HypB, a bacterial hydrogenase nickel incorporation protein, poses a problem of mixed chemistry: at this site, greasy side chains lie among lysines and exposed backbone, so a binder must cover the former while accommodating the latter.

Target sequence: MSKKIVLAEKVKGKSKEIADELNRFFREKGIFAVNLIGSPGAGKTSLLEAMAPRLHGRAAVIEGDIQTDHDRQRIEQSGLCACQINTLGACHLDAAMVRKAVNELSLDGVSLVFIENVGNLVCPAGFEIGEDIKVAVVSVTEGEDKPAKYPSAIAKSRAMVVTKLDLLPHVECDVGRMEAYAAAANPSLECFRVCAKTGEGIETFLDWIEEAARSR

Starting minibinder, 67 residues with three helices: QHEELRREFRGWMAEFDRKVRSWTPYQYEEEMQALALIMMYILKEYGDYELYREFDALRRKAERIFQ

In silico complex, binder last:
């Protein structure tokens, strides 16, 4: 193994120790943690806003944002408790950042934590940050072959959520083909189609998350 | 130490830049994730934001190639 790979694995191992401790804390509290990954503009924040009417009091959100509080404010306006992590320009969250944010949240009555990762599909997929699952968020505007371009990120995800279905009349995207590309990278992947503006698909996605939480 | 690790990391970034167009998507993702892991470690241990800016420029360049 190259020196680069040996060092990366050593660093990954140390980060995993913190992630495992945080995941154990979540499990002891009865909390299921979901890590949302996706490119900028994939619709992660809008997805959270669309889920909020069904989550009041049961969910908290950790927002990974580079330089602004805007996404946290949107989430709180939708009725969810949120805490922002300033990544200082980093392209991903790590477990220590998430642990610090968790210490700032009230978790009374919370059974779900959503972590909105930095808008990057590559770097966040390489880190465990205390979550039970990763969910890849991909919009129809990114093109149907997006999952074929990011097979590692898809392979590390438990589900893919296809967003912005309302834009299908205006883009060249076959969602079935997108899902087929994703299945080639991860045959076990669950896929969900949603439109945040109308609420289409949101209940089905949340039902799946709650079932995943019960069966963990 | 920091100066030796900084020099090595710059070498790994140069190698990345030379090879990235020849990689499969999977290789690109794994190589970028390895650099990101090490870069976060360097930031936390040494506060080397100059090196981080160099890494971030490479990351953005690579994203445009694969986007």
């Amino acid at each position: 193994m190259s020196k680069k790979i040996v060092l990366a694995e050593k660093v990954k191992g140390k980060s995993k120790e913190i992630a495992d401790e945080l995941n154990r804390f979540f499990r002891e509290k009865g909390i299921f943690a979901v890590n949302l990954i996706g490119s900028p503009g994939a619709g992660k924040t809008s997805l959270l806003e669309a889920m909020a009417p069904r989550l009041h009091g049961r969910a908290a959100v950790i927002e990974g944002d580079i330089q602004t509080d805007h996404d946290r404010q949107r989430i709180e306006q939708s009725g969810l408790c949120a805490c922002q992590i300033n990544t200082l320009g980093a392209c991903h969250l790590d477990a220590a950042m998430v642990r610090k944010a968790v210490n700032e949240l009230s978790l009374d009555g919370v059974s779900l934590v959503f972590i909105e990762n930095v808008g990057n599909l590559v770097c966040p997929a390489g880190f465990e940050i205390g979550e039970d699952i990763k969910v890849a968020v991909v919009s129809v505007t990114e093109g149907e072959d997006k999952p074929a371009k990011y097979p590692s990120a898809i392979a590390k995800s438990r589900a893919m959520v296809v967003t912005k279905l309302d834009l299908l009349p205006h883009v060249e995207c076959d969602v079935g083909r997108m899902e087929a590309y994703a299945a080639a990278a991860n045959p076990s992947l669950e896929c969900f189609r949603v439109c945040a503006k109308t609420g289409e698909g949101i209940e089905t996605f949340l039902d799946w998350i709650e079932e995943a939480a019960r069966s963990r | 130490q920091h100066e030796e690790l900084r020099r090595e990391f710059r070498g790994w970034m140069a190698e990345f830049d030379r090879k990235v167009r020849s990689w499969t998507p999977y290789q690109y993702e794994e190589e970028m994730q390895a650099l990101a892991l090490i870069m976060m470690y360097i930031l936390k241990e040494y506060g080397d934001y100059e090196l981080y800016r160099e890494f971030d420029a490479l990351r953005r360049k690579a994203e445009r190639i694969f986007q």

All structures here are computed, and the outcomes are judged from those models rather than measured. Each mutant is built on the best design so far, the template, and every swap is in the binder.

## Mutant 1

L37, in helix 2, touches target V11, K12 and F127. Is L37A neutral for binding?

Prediction: No, it is beneficial. Alanine keeps the K12 and F127 contacts, and its smaller size may let the helix settle more comfortably. This becomes the template.

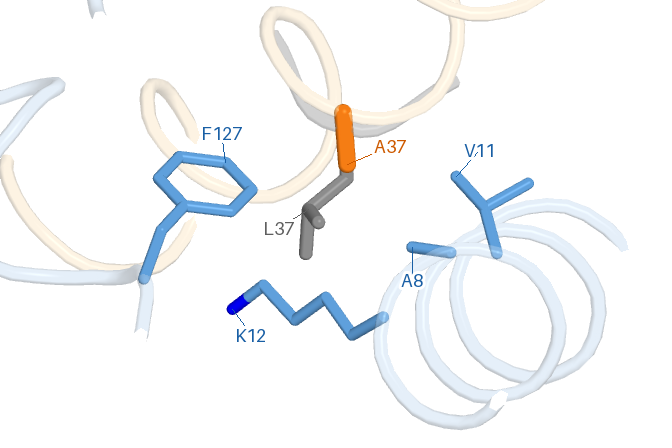
L37A with target A8, V11, K12 and F127; the old side chain is gray, the new orange and the target's residues blue. Only one of the repeated predictions is pictured each time, with dashes for its possible hydrogen bonds; the text follows the consensus of the predictions, so the two can differ.

## Mutant 2

In helix 2, P25 rests on target K149 and P151, and A37 on K12 and F127. Would P25W/A37F help or hurt the interaction?

Prediction: Hurt, severely. Tryptophan hydrogen-bonds to the target's K149 backbone and adds Y150 and S152, while phenylalanine reaches V11. Either bulky ring might nevertheless wedge the helix out of position.

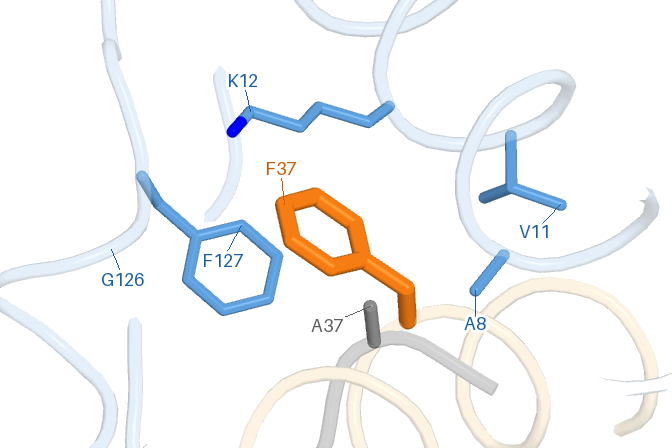
A37F with target V11, K12 and F127.

## Mutant 3

In helix 2, A34 grazes target I5 and A8, while A36 meets C123 and F127. Does A34I/A36N impair binding?

Prediction: Yes, greatly. Isoleucine contacts target K4 and A8; asparagine hydrogen-bonds to H92 but leaves F127. Crowding is plausible at either position.

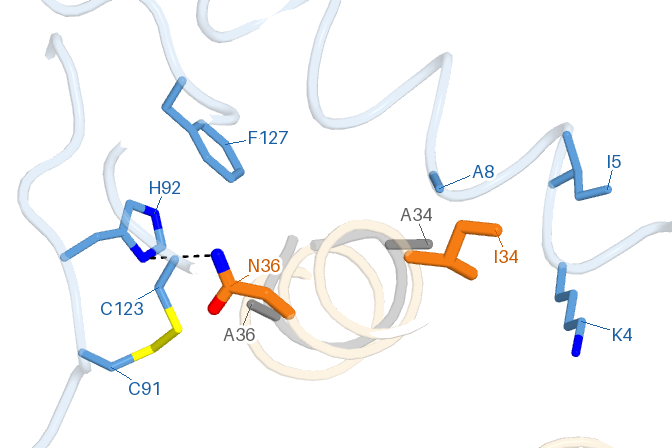
A34I/A36N with target K4, A8, H92, C123 and F127.

## Mutant 4

Y26, in helix 2, leans on target S152. Is Y26A neutral for binding?

Prediction: Yes, essentially. Alanine only skims target P151, and binder E30 loses its salt bridge to target K156, suggesting that neither ring nor bridge contributes much. The template keeps tyrosine.

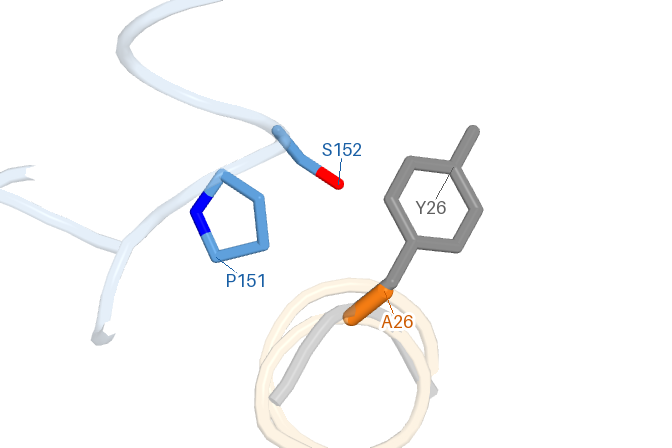
Y26A with target P151 and S152.

## Mutant 5

L5, in helix 1, brushes target L7. Q33, in helix 2, touches target G126 and hydrogen-bonds to K156 and the V122 backbone. Would L5K/Q33E help or hurt?

Prediction: Hurt. Lysine finds no stable partner. Glutamate forms salt bridges with target K12 and K156 but loses the backbone bond, probably because it lacks glutamine's hydrogen donor. Either swap could be responsible.

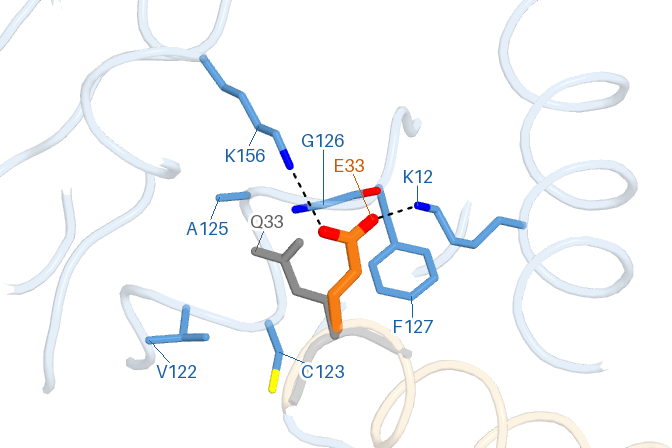
Q33E with target K12, V122, G126 and K156.

## Mutant 6

A36 sits against target C123 and F127. Does A36H impair binding?

Prediction: Yes, binding suffers. Histidine hydrogen-bonds to target H92 but gives up F127. Binder M40 and Y52 also lose target M97 and G89, respectively, so the larger residue seems to disturb packing beyond its own position.

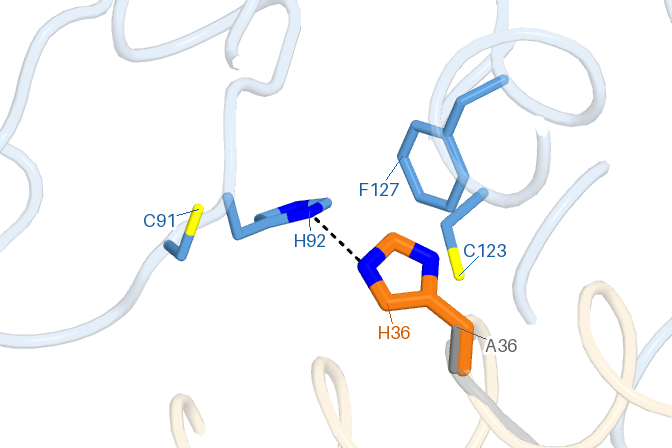
A36H with target H92, C123 and F127.

## Mutant 7

E8, in helix 1, pairs with target K3. E29, in helix 2, contacts target V122, Y150 and P151 and hydrogen-bonds to the S152 and A153 backbone. A34 hardly reaches target I5 and A8. Is E8D/E29M/A34T neutral for binding?

Prediction: No, it is beneficial. Aspartate retains the salt bridge, threonine meets target K4, and methionine nestles against V122, Y150, S152 and A153. Removing charge from a partly greasy patch may help, though no swap is tested alone. All three enter the template.

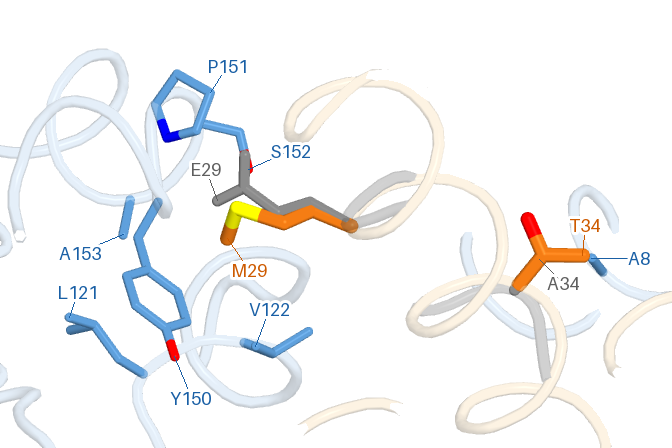
E29M/A34T with target A8, V122, Y150, S152 and A153.

## Mutant 8

Y28, in helix 2, lies against target V122. Would Y28R help or hurt?

Prediction: Neither, really. Arginine makes no lasting contact, but binder M29 and M32 still cover V122, which may suffice. The template is unchanged.

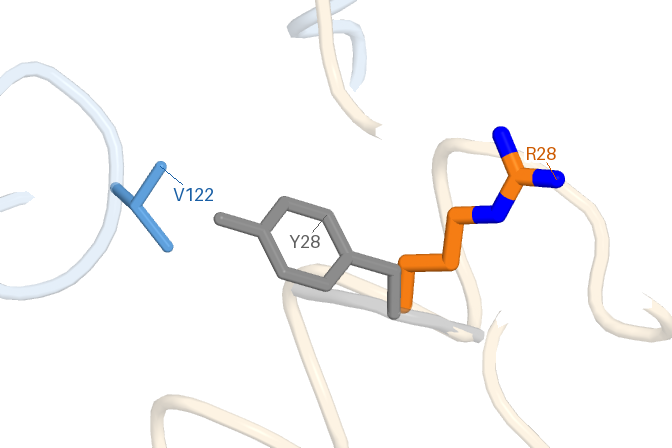
Y28R with target V122.

## Mutant 9

W12, in helix 1, covers target K3 and K4; A36 meets C123 and F127; and F66, in helix 3, grazes target K149. Does W12Q/A36Y/F66Q impair binding?

Prediction: Yes, severely. Q12 keeps only target K4, Q66 remains marginal, and tyrosine adds target H92. Binder M40 and Y52 lose contacts much as with A36H, suggesting crowding at 36, although the other swaps may contribute.

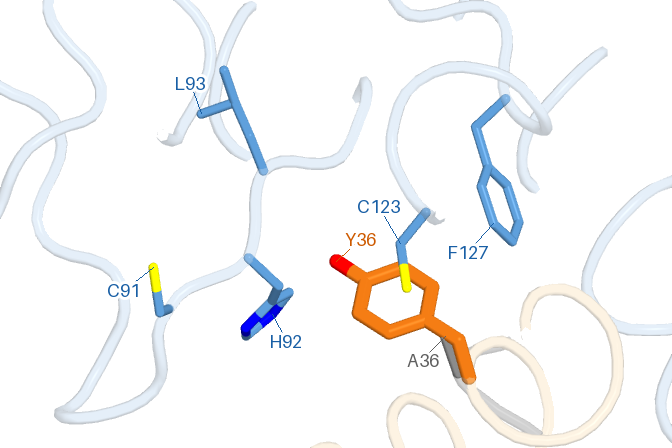
A36Y with target H92, C123 and F127.

## Mutant 10

M40, in helix 2, touches target H92 and M97. Is M40L neutral for binding?

Prediction: Yes, about neutral. Leucine keeps both partners and adds target D94, so a similar hydrophobic side chain apparently serves. Methionine stays in the template.

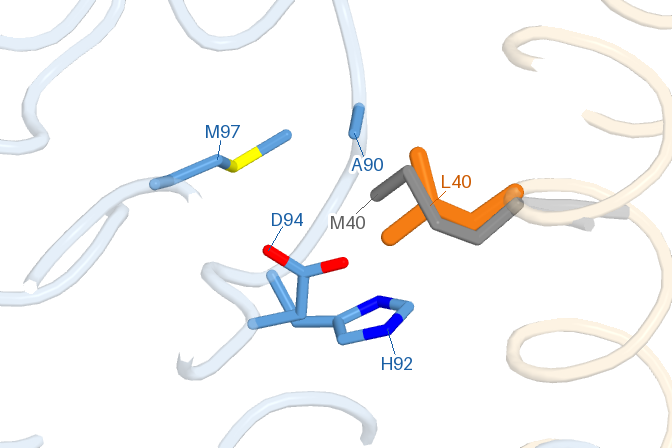
M40L with target H92, D94 and M97.

## Mutant 11

F55, in helix 3, rests on target C91. Would F55L help or hurt?

Prediction: Hurt. Leucine has no steady target partner, and binder Y52 loses its hydrogen bond to target G89. The ring may help position helix 3 beside this target loop.

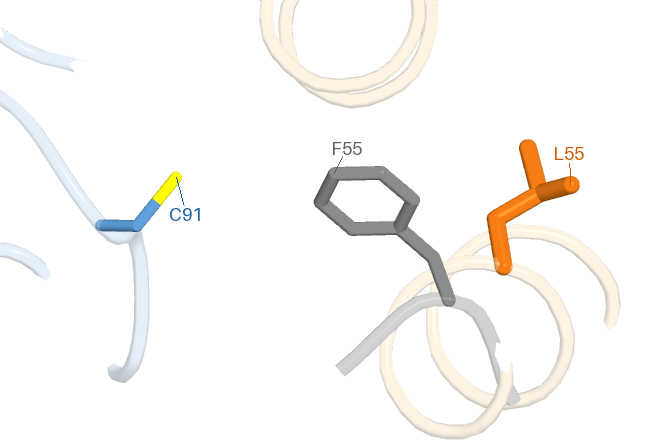
F55L with target C91.

## Mutant 12

I38, in helix 2, contacts target K4, L7 and A8; E63, in helix 3, skims target N120. Does I38L/E63D impair binding?

Prediction: No, binding stays about the same. Leucine retains target L7 and A8, while aspartate just brushes Y150. Both swaps conserve their chemistry, which probably explains the tolerance. Neither is kept.

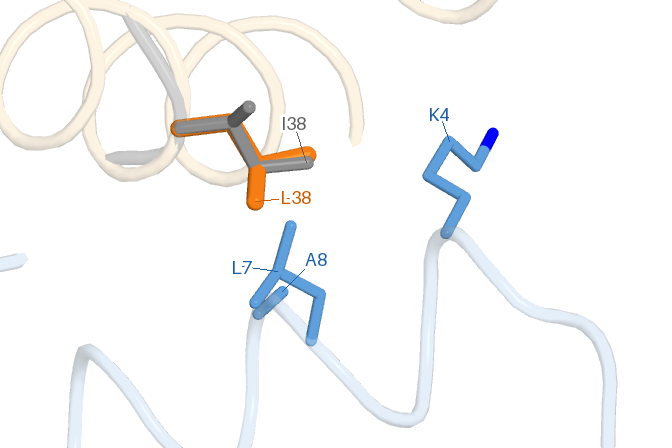
I38L with target K4, L7 and A8.

## Mutant 13

E15, in helix 1, scarcely reaches target K4. Is E15T neutral for binding?

Prediction: Yes, effectively. Threonine makes no persistent contact, and there is probably little to lose here. The template stands.

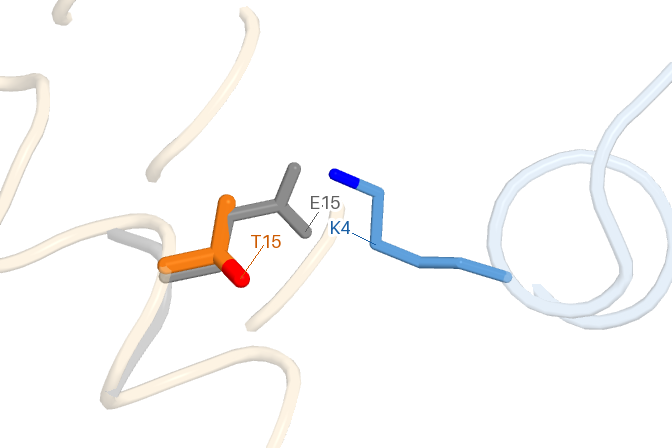
E15T with target K4.

## Mutant 14

W12 covers target K3 and K4. In helix 2, M32 touches target V122, and A37 meets K12 and F127. Would W12E/M32F/A37V help or hurt?

Prediction: Hurt, badly. Glutamate forms a salt bridge with target K4, phenylalanine adds C123, and valine adds A8 and V11. Yet binder A36 loses target C123, and binder R59 loses C91. Extra bulk on helix 2, the missing tryptophan or both could be responsible.

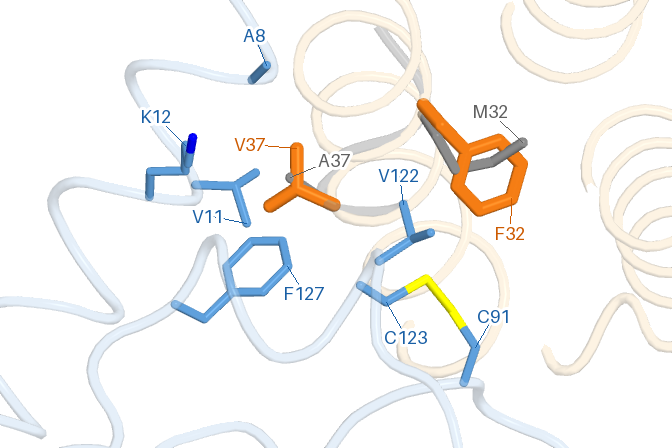
M32F/A37V with target A8, V11, V122, C123 and F127.

## Mutant 15

In helix 3, Y52 lies on target G89 and A90 and hydrogen-bonds to the G89 backbone, while F66 grazes K149. Does Y52N/F66Q impair binding?

Prediction: No, it improves binding. Asparagine preserves the backbone bond, and glutamine has no stable contact. Binder L43 now meets target A90, and binder E63 hydrogen-bonds to Y150. A compact residue at 52 may suit the target loop better, though the swaps are not separated. Both join the template.

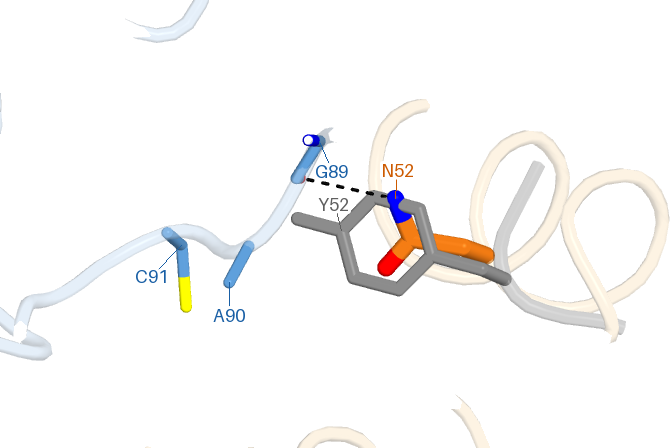
Y52N with target G89, A90 and C91.

## Mutant 16

Y26 touches target P151 and S152; M29 contacts target V122, Y150, S152 and A153; and Q33 meets target G126 and bonds to the V122 backbone. Is Y26W/M29F/Q33I neutral for binding?

Prediction: Yes, roughly. Tryptophan adds target A155, phenylalanine shifts toward A125, G126 and K156, and isoleucine trades the backbone bond for F127. New packing may offset what is lost. The template is retained.

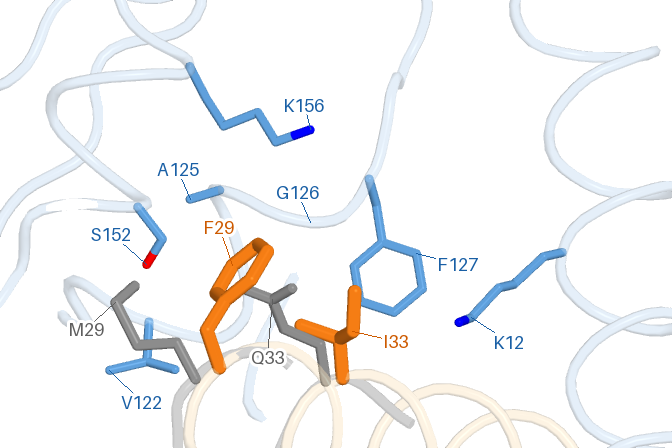
M29F/Q33I with target V122, A125, G126, F127 and K156.

## What HypB wants

The best design is mutant 15, carrying E8D/E29M/A34T/L37A/Y52N/F66Q. It is predicted to bind far better than the start, with a confidently modelled interface.

Final sequence: QHEELRRDFRGWMAEFDRKVRSWTPYQYMEEMQTLAAIMMYILKEYGDYELNREFDALRRKAERIQQ

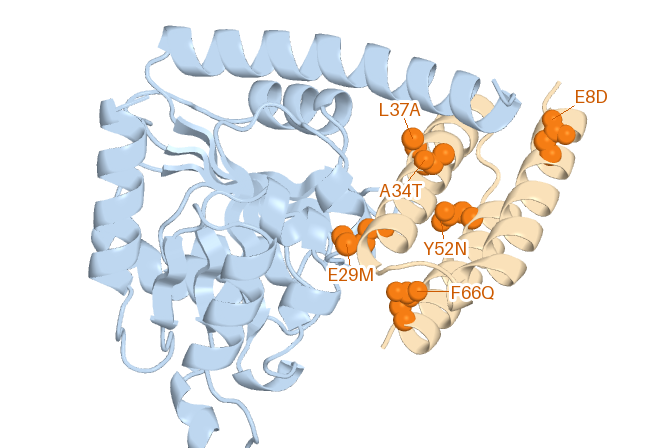
The final complex, with the target pale blue, the binder pale orange and side chains that differ from the start as orange spheres.

The predictions favor an interface carried by helix 2, with alanines at 36 and 37 against target F127. Every mutant that enlarges either alanine fares worse, even when it gains a hydrogen bond. Around them, hydrophobic side chains suit 29 and 32 beside target V122, 38 beside L7 and A8, and 40 beside H92 and M97. Glutamine at 33 satisfies the target backbone, although isoleucine is tolerated in combination.

On the flanks, the favored design sets acidic residues and W12 against target K3 and K4, and asparagine at 52 against the target's G89 backbone. Phenylalanine is preferred to leucine at 55, but its contact with target C91 is absent from the final model, so direct packing may not be the reason. Binder positions 15, 26 and 28 appear permissive. Above all, the predictions argue against adding bulk in the middle of helix 2 merely to gain contacts.